# Side chains at a minibinder interface with RuvA

A glycine in a proline-flanked loop was the landmark of this site: with no side chain, it left the target's backbone open to a partner. The target was the Holliday junction branch migration complex subunit RuvA from Campylobacterales, and the binder was a helical protein of 67 residues.

Target sequence: MIIALEGEVVHKEPTLIHLKLPTGITYLVHISLNCSAAIDGKSVKLHTTQIFKEDNQSLYGFVERDEKEIFDRVIRITGIGPSTALAIFSTFKPEDFAAAVMAQDVTAIKGVPGIGPKSAKRLLVELGDFNLQSEAATGAGASRHEAALALESLGFKKERIQKVLATCKAETTEALIKEALKKLT

Starting binder: GLSEEEFKKLLEEWGAYLKEKFEDFYRRKDAAGDEDADAFDQEMEVLYRQAGYGYEAELEYERRFLQ

This is the structural model for those sequences.
Amino acid sequence: MIIALEGEVVHKEPTLIHLKLPTGITYLVHISLNCSAAIDGKSVKLHTTQIFKEDNQSLYGFVERDEKEIFDRVIRITGIGPSTALAIFSTFKPEDFAAAVMAQDVTAIKGVPGIGPKSAKRLLVELGDFNLQSEAATGAGASRHEAALALESLGFKKERIQKVLATCKAETTEALIKEALKKLT
Amino acid sequence: GLSEEEFKKLLEEWGAYLKEKFEDFYRRKDAAGDEDADAFDQEMEVLYRQAGYGYEAELEYERRFLQ
Repeated sequence: MIIALEGEVVHKEPTLIHLKLPTGITYLVHISLNCSAAIDGKSVKLHTTQIFKEDNQSLYGFVERDEKEIFDRVIRITGIGPSTALAIFSTFKPEDFAAAVMAQDVTAIKGVPGIGPKSAKRLLVELGDFNLQSEAATGAGASRHEAALALESLGFKKERIQKVLATCKAETTEALIKEALKKLT
Repeated sequence: GLSEEEFKKLLEEWGAYLKEKFEDFYRRKDAAGDEDADAFDQEMEVLYRQAGYGYEAELEYERRFLQ
């Protein structure tokens, strides 16, 4: 499994490069337009995702580790293939993408080439749950995660819960639930 | 080389072409549901490469005419 490559760029197109390693092996690596613009010199180090298909292998490259991590998550979503996932990082910086997901901004996500309404909604559902769990791991997000689960168990929709919790100032699970319920009812 | 007006016209024509291709792609993919996923991904790769060249042409226009 190839998880990173470092080498010399010997050929460059807007969405792919040929990367020659010191060993003499040259790889074709698919990249985003943001990554393409960031490649200034002849030498580059990329985090990679390798994808095996029945009769083909492809490599996808990223300057930033968090881009690779989001890409790896996104390609698991039904209806979103690797080329569509690269288009996300041609449309957004990672932080802007995360903000659009947090806001449940369907319109912004539909602006990505290859993402239609069905895929945009599916993406927001899948990554919204992941972001909640990631925030829970930071301590400050643990109370919000627990509050979101409790409110969902009371019958409120996830989309309403996320919007309301984003406006809440309370820091504990119980206080967050109380504050959110006042806004939901 | 090309005048600013000629360059801009070519960019607009290329943009309109790509927009039509992506709209047709979305329509066909939605109609197929999850069927033929590998074939649609291969087509998306081709469209994405074409869009990449259009993006670089836009950057070149900006570099030459919009400093």

All structures and binding changes described here were computed, and none was measured at the bench.

The binder's first helix lay against the loop holding that glycine, target G114. Its second helix ran across the target's S83 to S90 helix toward E13 and P14. Each variant was built on, and compared with, the best design so far, called the working design.

## The glycine loop and the central helix

The first variant was Y26F+D41L. Binder Y26 had rested on target G114 and hydrogen-bonded to its backbone, while D41, in the second helix, had formed a salt bridge with target K53. With this pair, the modelled complex seemed far more loosely bound, and the starting design was retained. No reliable placement emerged. Each substitution removed a polar interaction, so either could have been responsible.

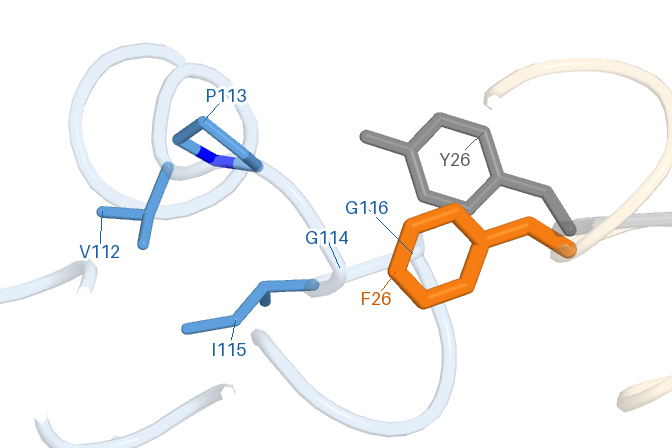
Y26F near target P113, G114 and I115, with the variant laid onto the earlier pose; close-ups show the old side chain in gray, the new in orange and target residues in blue. Throughout, dashed lines are the polar contacts of just the one model drawn; the text counts only contacts that most of the models share.

Y48F+G52Y changed the second helix. Binder Y48 had nestled against target T15, L86 and A87, hydrogen-bonding to S90 and the backbone of I31 and L33. Binder G52 had only grazed target P14, T15 and L33. The model suggested much lower affinity, and the pair was dropped. The binding geometry was uncertain, but a ring in place of glycine may have crowded the target; the lost hydroxyl was not tested separately.

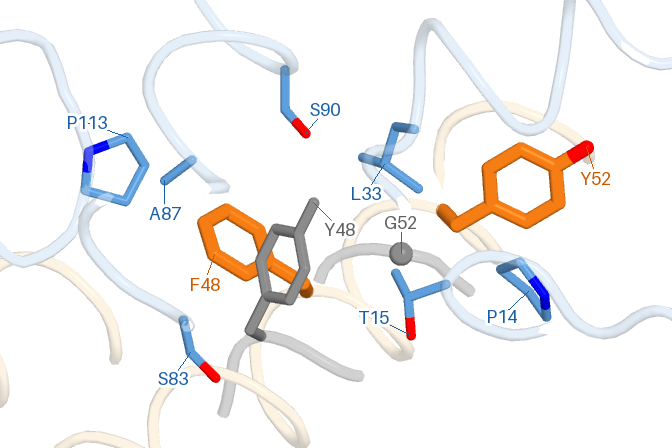
Y48F+G52Y beside target P14, T15, L33, A87 and S90.

D41E lengthened the acidic side chain that had paired with target K53. Applied alone, it yielded a tighter predicted binder, which became the working design. E41 lay against target G81 and P82 and hydrogen-bonded to both the backbone and side chain of S83. The extra methylene probably let the carboxylate reach the start of that helix, where exposed backbone NH groups suit a negative charge.

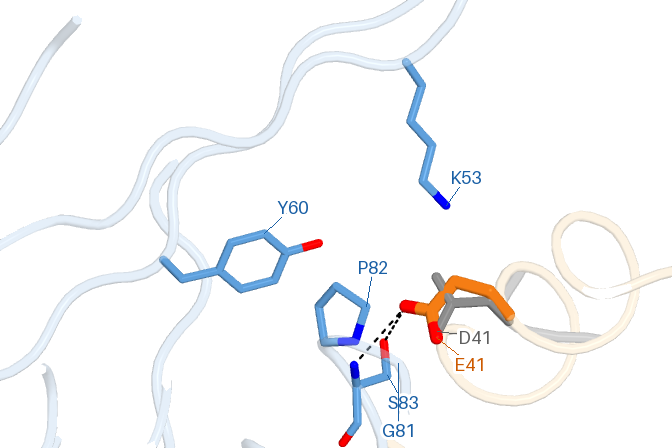
D41E among target K53, G81, P82 and S83.

In D38Y+Y48M, binder D38 had skimmed target K53, while Y48 had occupied the patch formed by target T15, L86, A87 and S90. In the model, the variant appeared worse at binding and was set aside. Y38 leaned on target K53, and M48 touched target A87 and P113. Binder E41, M44 and E45 gained contacts, while K29 lost its packing against target G79. Poorer filling of the patch by flexible methionine was a plausible cause, though Y38 could have contributed.

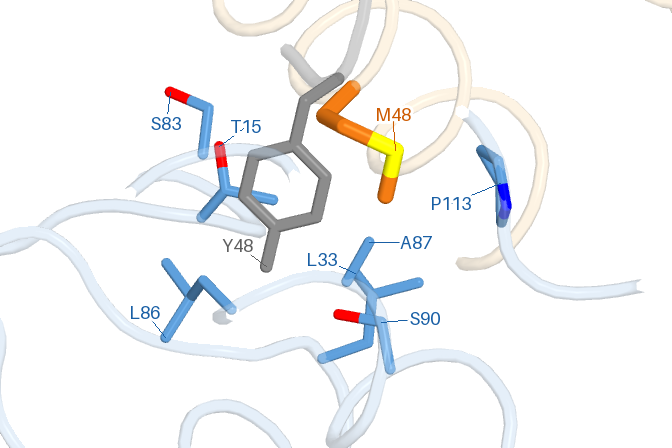
Y48M near target T15, L86, A87, S90 and P113.

## The flanks of the interface

F25Y+Y53F added a hydroxyl to one ring and removed it from another. Binder F25 had touched target G114, and Y53 had rested on target P14 while hydrogen-bonding to E13. The pair rendered the binder about as sticky as before in the prediction and was not kept. Y25 still met target G114, and F53 lay against target E13 and P14. Ring contact may have mattered more than either hydroxyl, unless opposing effects cancelled.

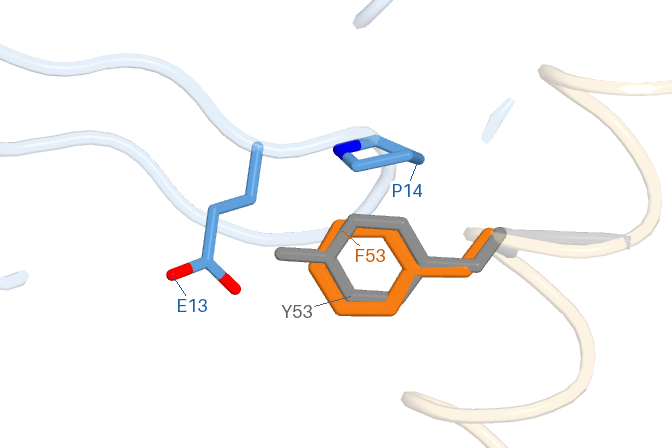
Y53F beside target E13 and P14.

L18M altered a first-helix residue that had no persistent contact with the target. The computed complex seemed about as tightly bound, so the working design kept leucine. Methionine did not engage the target either, consistent with a mild hydrophobic exchange away from the interface.

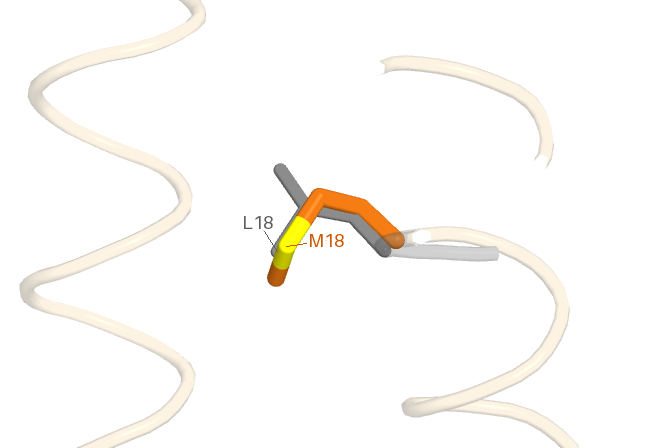
L18M, with no target residue near enough to be drawn.

F25R+K29M+Y55I involved both flanks. Binder F25 had met target G114, K29 had touched target G79 and hydrogen-bonded to its backbone, and Y55 had leaned on target L33. The model suggested that affinity fell sharply, and the variant was discarded. It could not be placed with confidence. Losing aromatic surfaces along with a hydrogen-bond donor may have weakened both ends, but the individual costs were unresolved.

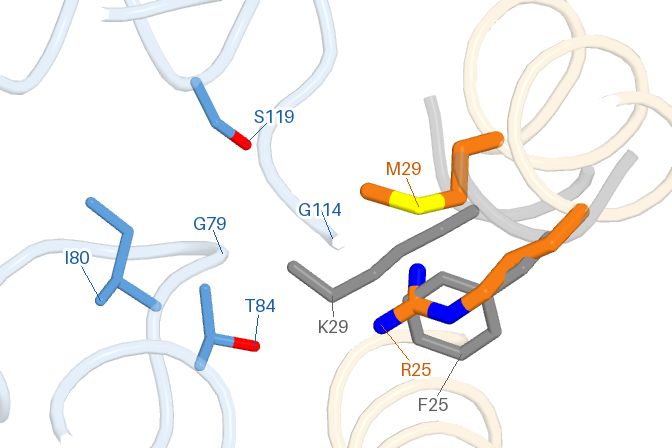
K29M and F25R near target G79, T84, G114 and S119.

## The central patch and its surroundings

Y48F+G54L removed the hydroxyl from binder Y48, which had hydrogen-bonded to target S90 and the I31 backbone, and enlarged G54, which had made no lasting target contact. These substitutions yielded a tighter binder in the calculation, and both were carried forward. F48 fitted against target T15, L86, A87 and S90, while L54 stayed clear of the target. The patch evidently could do without those hydrogen bonds, and leucine may have steadied the helix, as it favors helices more than glycine does. Neither could take sole credit.

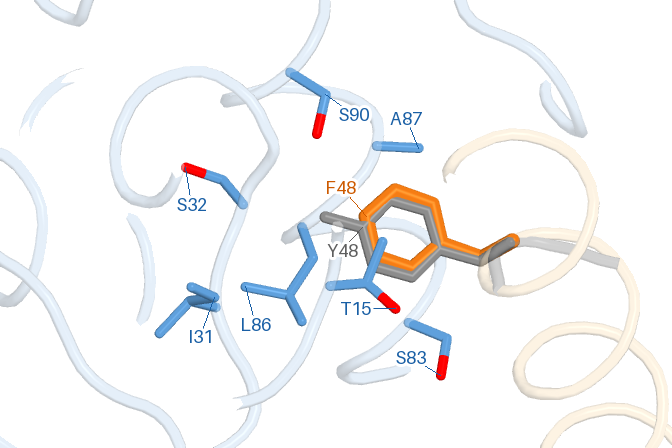
Y48F among target T15, I31, L86, A87 and S90.

L18M+F25Y revisited the first helix, where L18 had stood apart from the target and F25 had touched target G114. In the model, the pair appeared to leave the binder better at binding, and it entered the working design. M18 remained off the interface, Y25 kept the same partner, and binder Y26 gained packing against target G114. A small adjustment of the helix was possible, but the contacts did not explain why substitutions from earlier neutral variants helped together here.

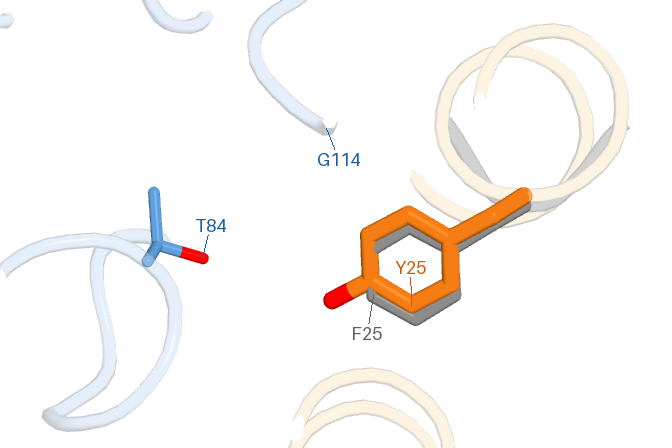
F25Y near target T84 and G114.

F48L+E56F replaced the ring seated on target T15, L86, A87 and S90, together with a glutamate that had touched target P14. This rendered the binder far less sticky in the prediction, and neither substitution was kept. No dependable arrangement was found. Leucine may have underfilled the patch, or the new ring at binder position 56 may have been hard to accommodate.

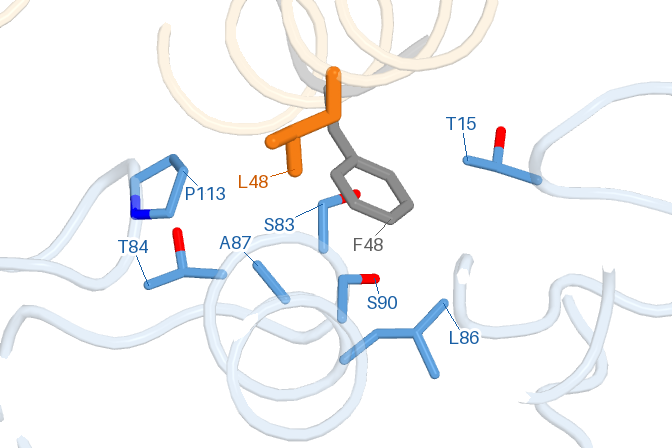
F48L near target T15, L86, A87 and S90.

F22Y added a hydroxyl to a first-helix ring that had rested on target P113. With it, the predicted complex seemed more loosely bound, so phenylalanine stayed. Y22 touched both target P113 and G114, but binder Y26 lost its packing against that glycine. The longer side chain may have competed with its neighbor for the same small surface.

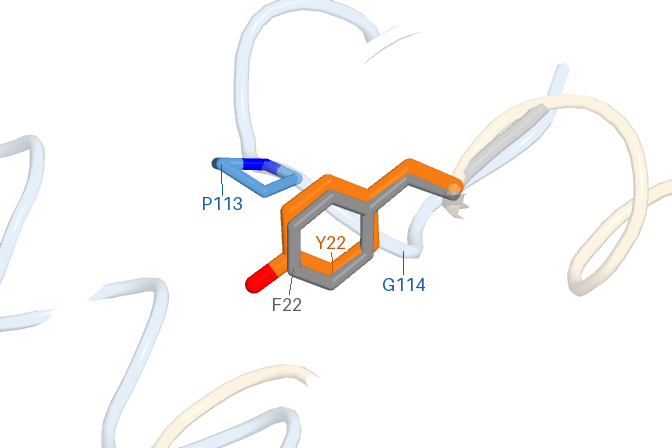
F22Y beside target P113 and G114.

E45Q neutralized a second-helix residue that had only brushed target H30 and S83. The model suggested that affinity remained about where it was, and E45 was retained. Q45 made glancing contact with target H30, Y60 and S83, and binder Y53 gained contact with target E13. Charge probably mattered little at so lightly engaged a position.

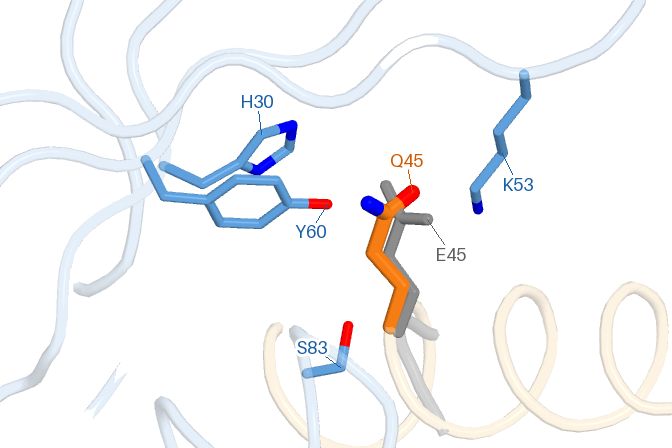
E45Q near target H30, K53, Y60 and S83.

F48K+Y53F changed the ring on the target's central patch and the tyrosine that had met target E13 and P14. The combination yielded a much looser predicted binder and was dropped. Its position on the target was unresolved. Lysine was the likelier cause, because burying a charge against leucine and alanine is costly and Y53F had been tolerated in an earlier pair.

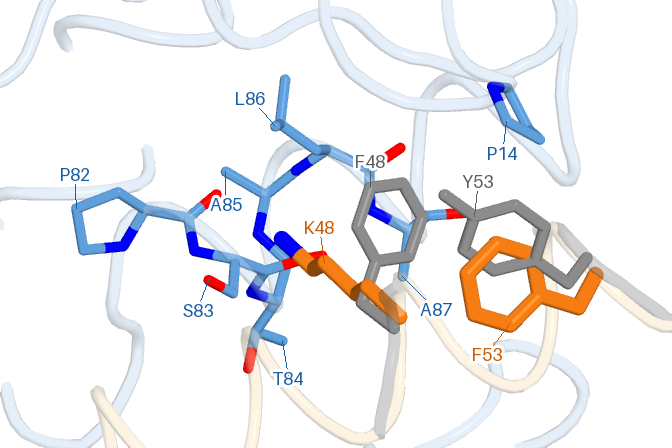
F48K+Y53F near target P14, S83, L86 and A87, with the variant laid onto the earlier pose.

## The binder's loop and the polar rim

Y25H+D34E+Y53F spanned the interface. Binder Y25 had touched target G114; D34, in the connecting loop, had contacted target T78 and formed a salt bridge with R122; and binder Y53 had hydrogen-bonded to target E13 beside P14. In the model, this variant appeared better at binding, and it became the working design. H25 only skimmed target G114, E34 traded the salt bridge for a hydrogen bond to target T78, and F53 covered target E13 and P14. The longer loop residue may have fitted better, although no substitution was isolated.

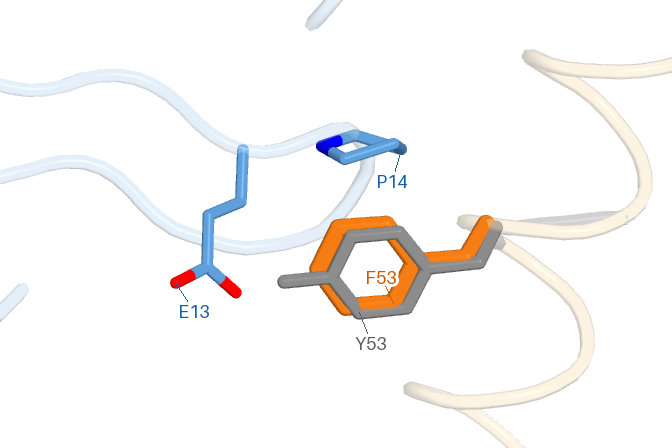
Y53F with target E13 and P14.

In Y26H+R49H, binder Y26 had stretched along target G114 to P117, while R49 had formed a salt bridge with target E13 and leaned on L16. The histidines rendered the binder less sticky in the calculation and were not adopted. H26 no longer reached target P117, and H49 hydrogen-bonded to target E13 but left L16. Binder E34 also lost its hydrogen bond to target T78. Shorter reach at either position could have explained the decline.

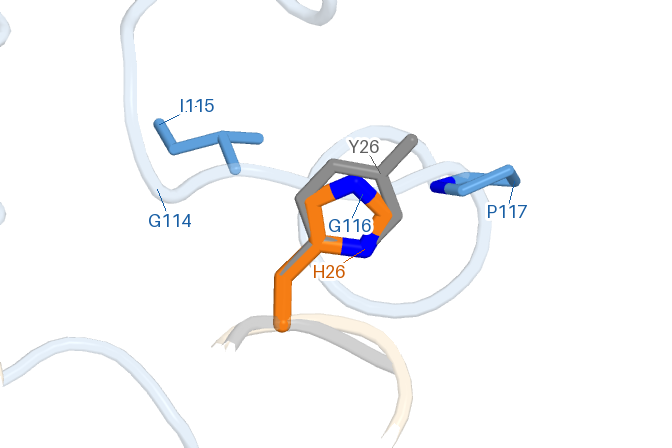
Y26H along target G114, I115, G116 and P117.

## Close approaches along the binder's helices

G52D placed a charged side chain where binder glycine had lightly met target P14, T15 and L33. With this single substitution, the modelled complex seemed far more loosely bound, and glycine stayed. There was no trustworthy geometry to inspect. Taken with the variant containing G52Y, the result suggested that the helix passed too close to the target to admit these larger residues.

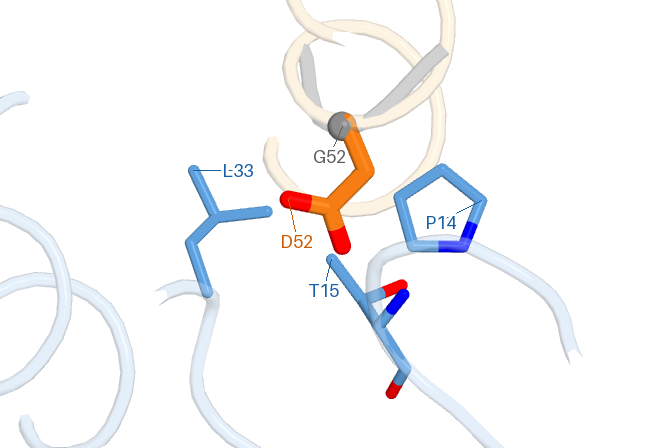
G52D near target P14, T15 and L33, with the variant laid onto the earlier pose.

K29D+E34Q reversed one charge and removed another. Binder K29 had hydrogen-bonded to the backbone of target G79 and G114, and E34 to target T78. The model suggested lower affinity, so the working design was unchanged. D29 merely grazed target S119, Q34 hardly reached target G79, and binder D30 lost its hydrogen bond to target S119. Aspartate cannot replace lysine as a donor to backbone carbonyls, which probably contributed, though E34Q may have shared the cost.

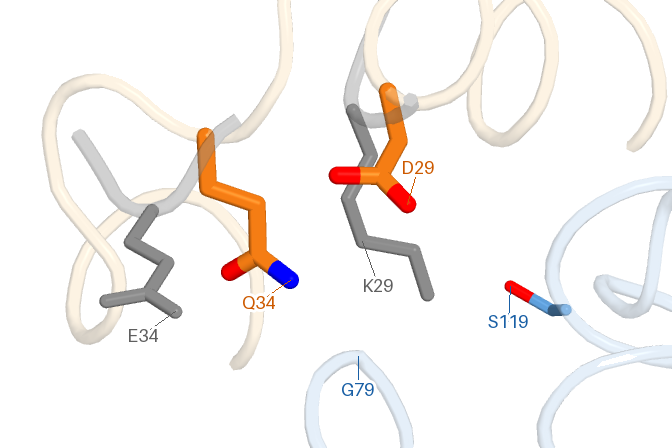
K29D+E34Q near target G79 and S119, with the old binder laid onto the new pose.

E41L+F48I replaced the glutamate bonded to target S83 and the ring lying on target T15, L86, A87 and S90. It yielded a far looser binder in the prediction and was not carried forward. No convincing placement was obtained. Leucine's side chain could not accept hydrogen bonds, and branched isoleucine lacked the ring's broad face, so either or both may have undermined the interface.

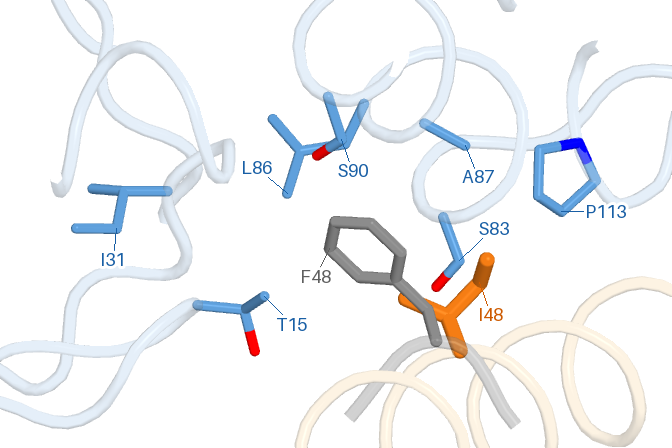
F48I among target T15, S83, L86, A87 and S90.

## The interface as a whole

The best design overall was the one produced by Y25H+D34E+Y53F. Relative to the start it carried L18M+F25H+D34E+D41E+Y48F+Y53F+G54L, and it was predicted to bind far better, with a confidently modelled interface.

Final binder: GLSEEEFKKLLEEWGAYMKEKFEDHYRRKDAAGEEDADAFEQEMEVLFRQAGFLYEAELEYERRFLQ

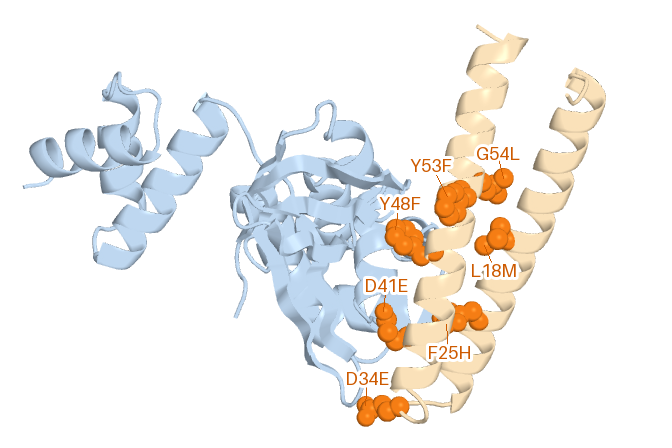
The final complex, with the target pale blue, the binder pale orange and side chains that differ from the start as orange spheres.

Along the binder's second helix, the predictions favored glutamate at 41 to reach target S83 and glycine at 52 for close approach, both supported by single substitutions. Combined variants pointed to an aromatic ring at binder position 48, over target T15, L86, A87 and S90, and to arginine at binder position 49, facing target E13.

On the binder's first helix, they favored phenylalanine over tyrosine at 22, against target P113. With less certainty, they also favored tyrosine at 26 along the target's glycine loop, lysine at 29 as a donor to its backbone, and glutamate at loop position 34 beside target T78. Binder positions 18, 25, 45 and 53 tolerated modest changes.

The predictions argued against bulk or charge at binder position 52, nonaromatic residues at 48, and the loss of hydrogen-bonding side chains suited to the target's exposed backbone at binder positions 29 and 41.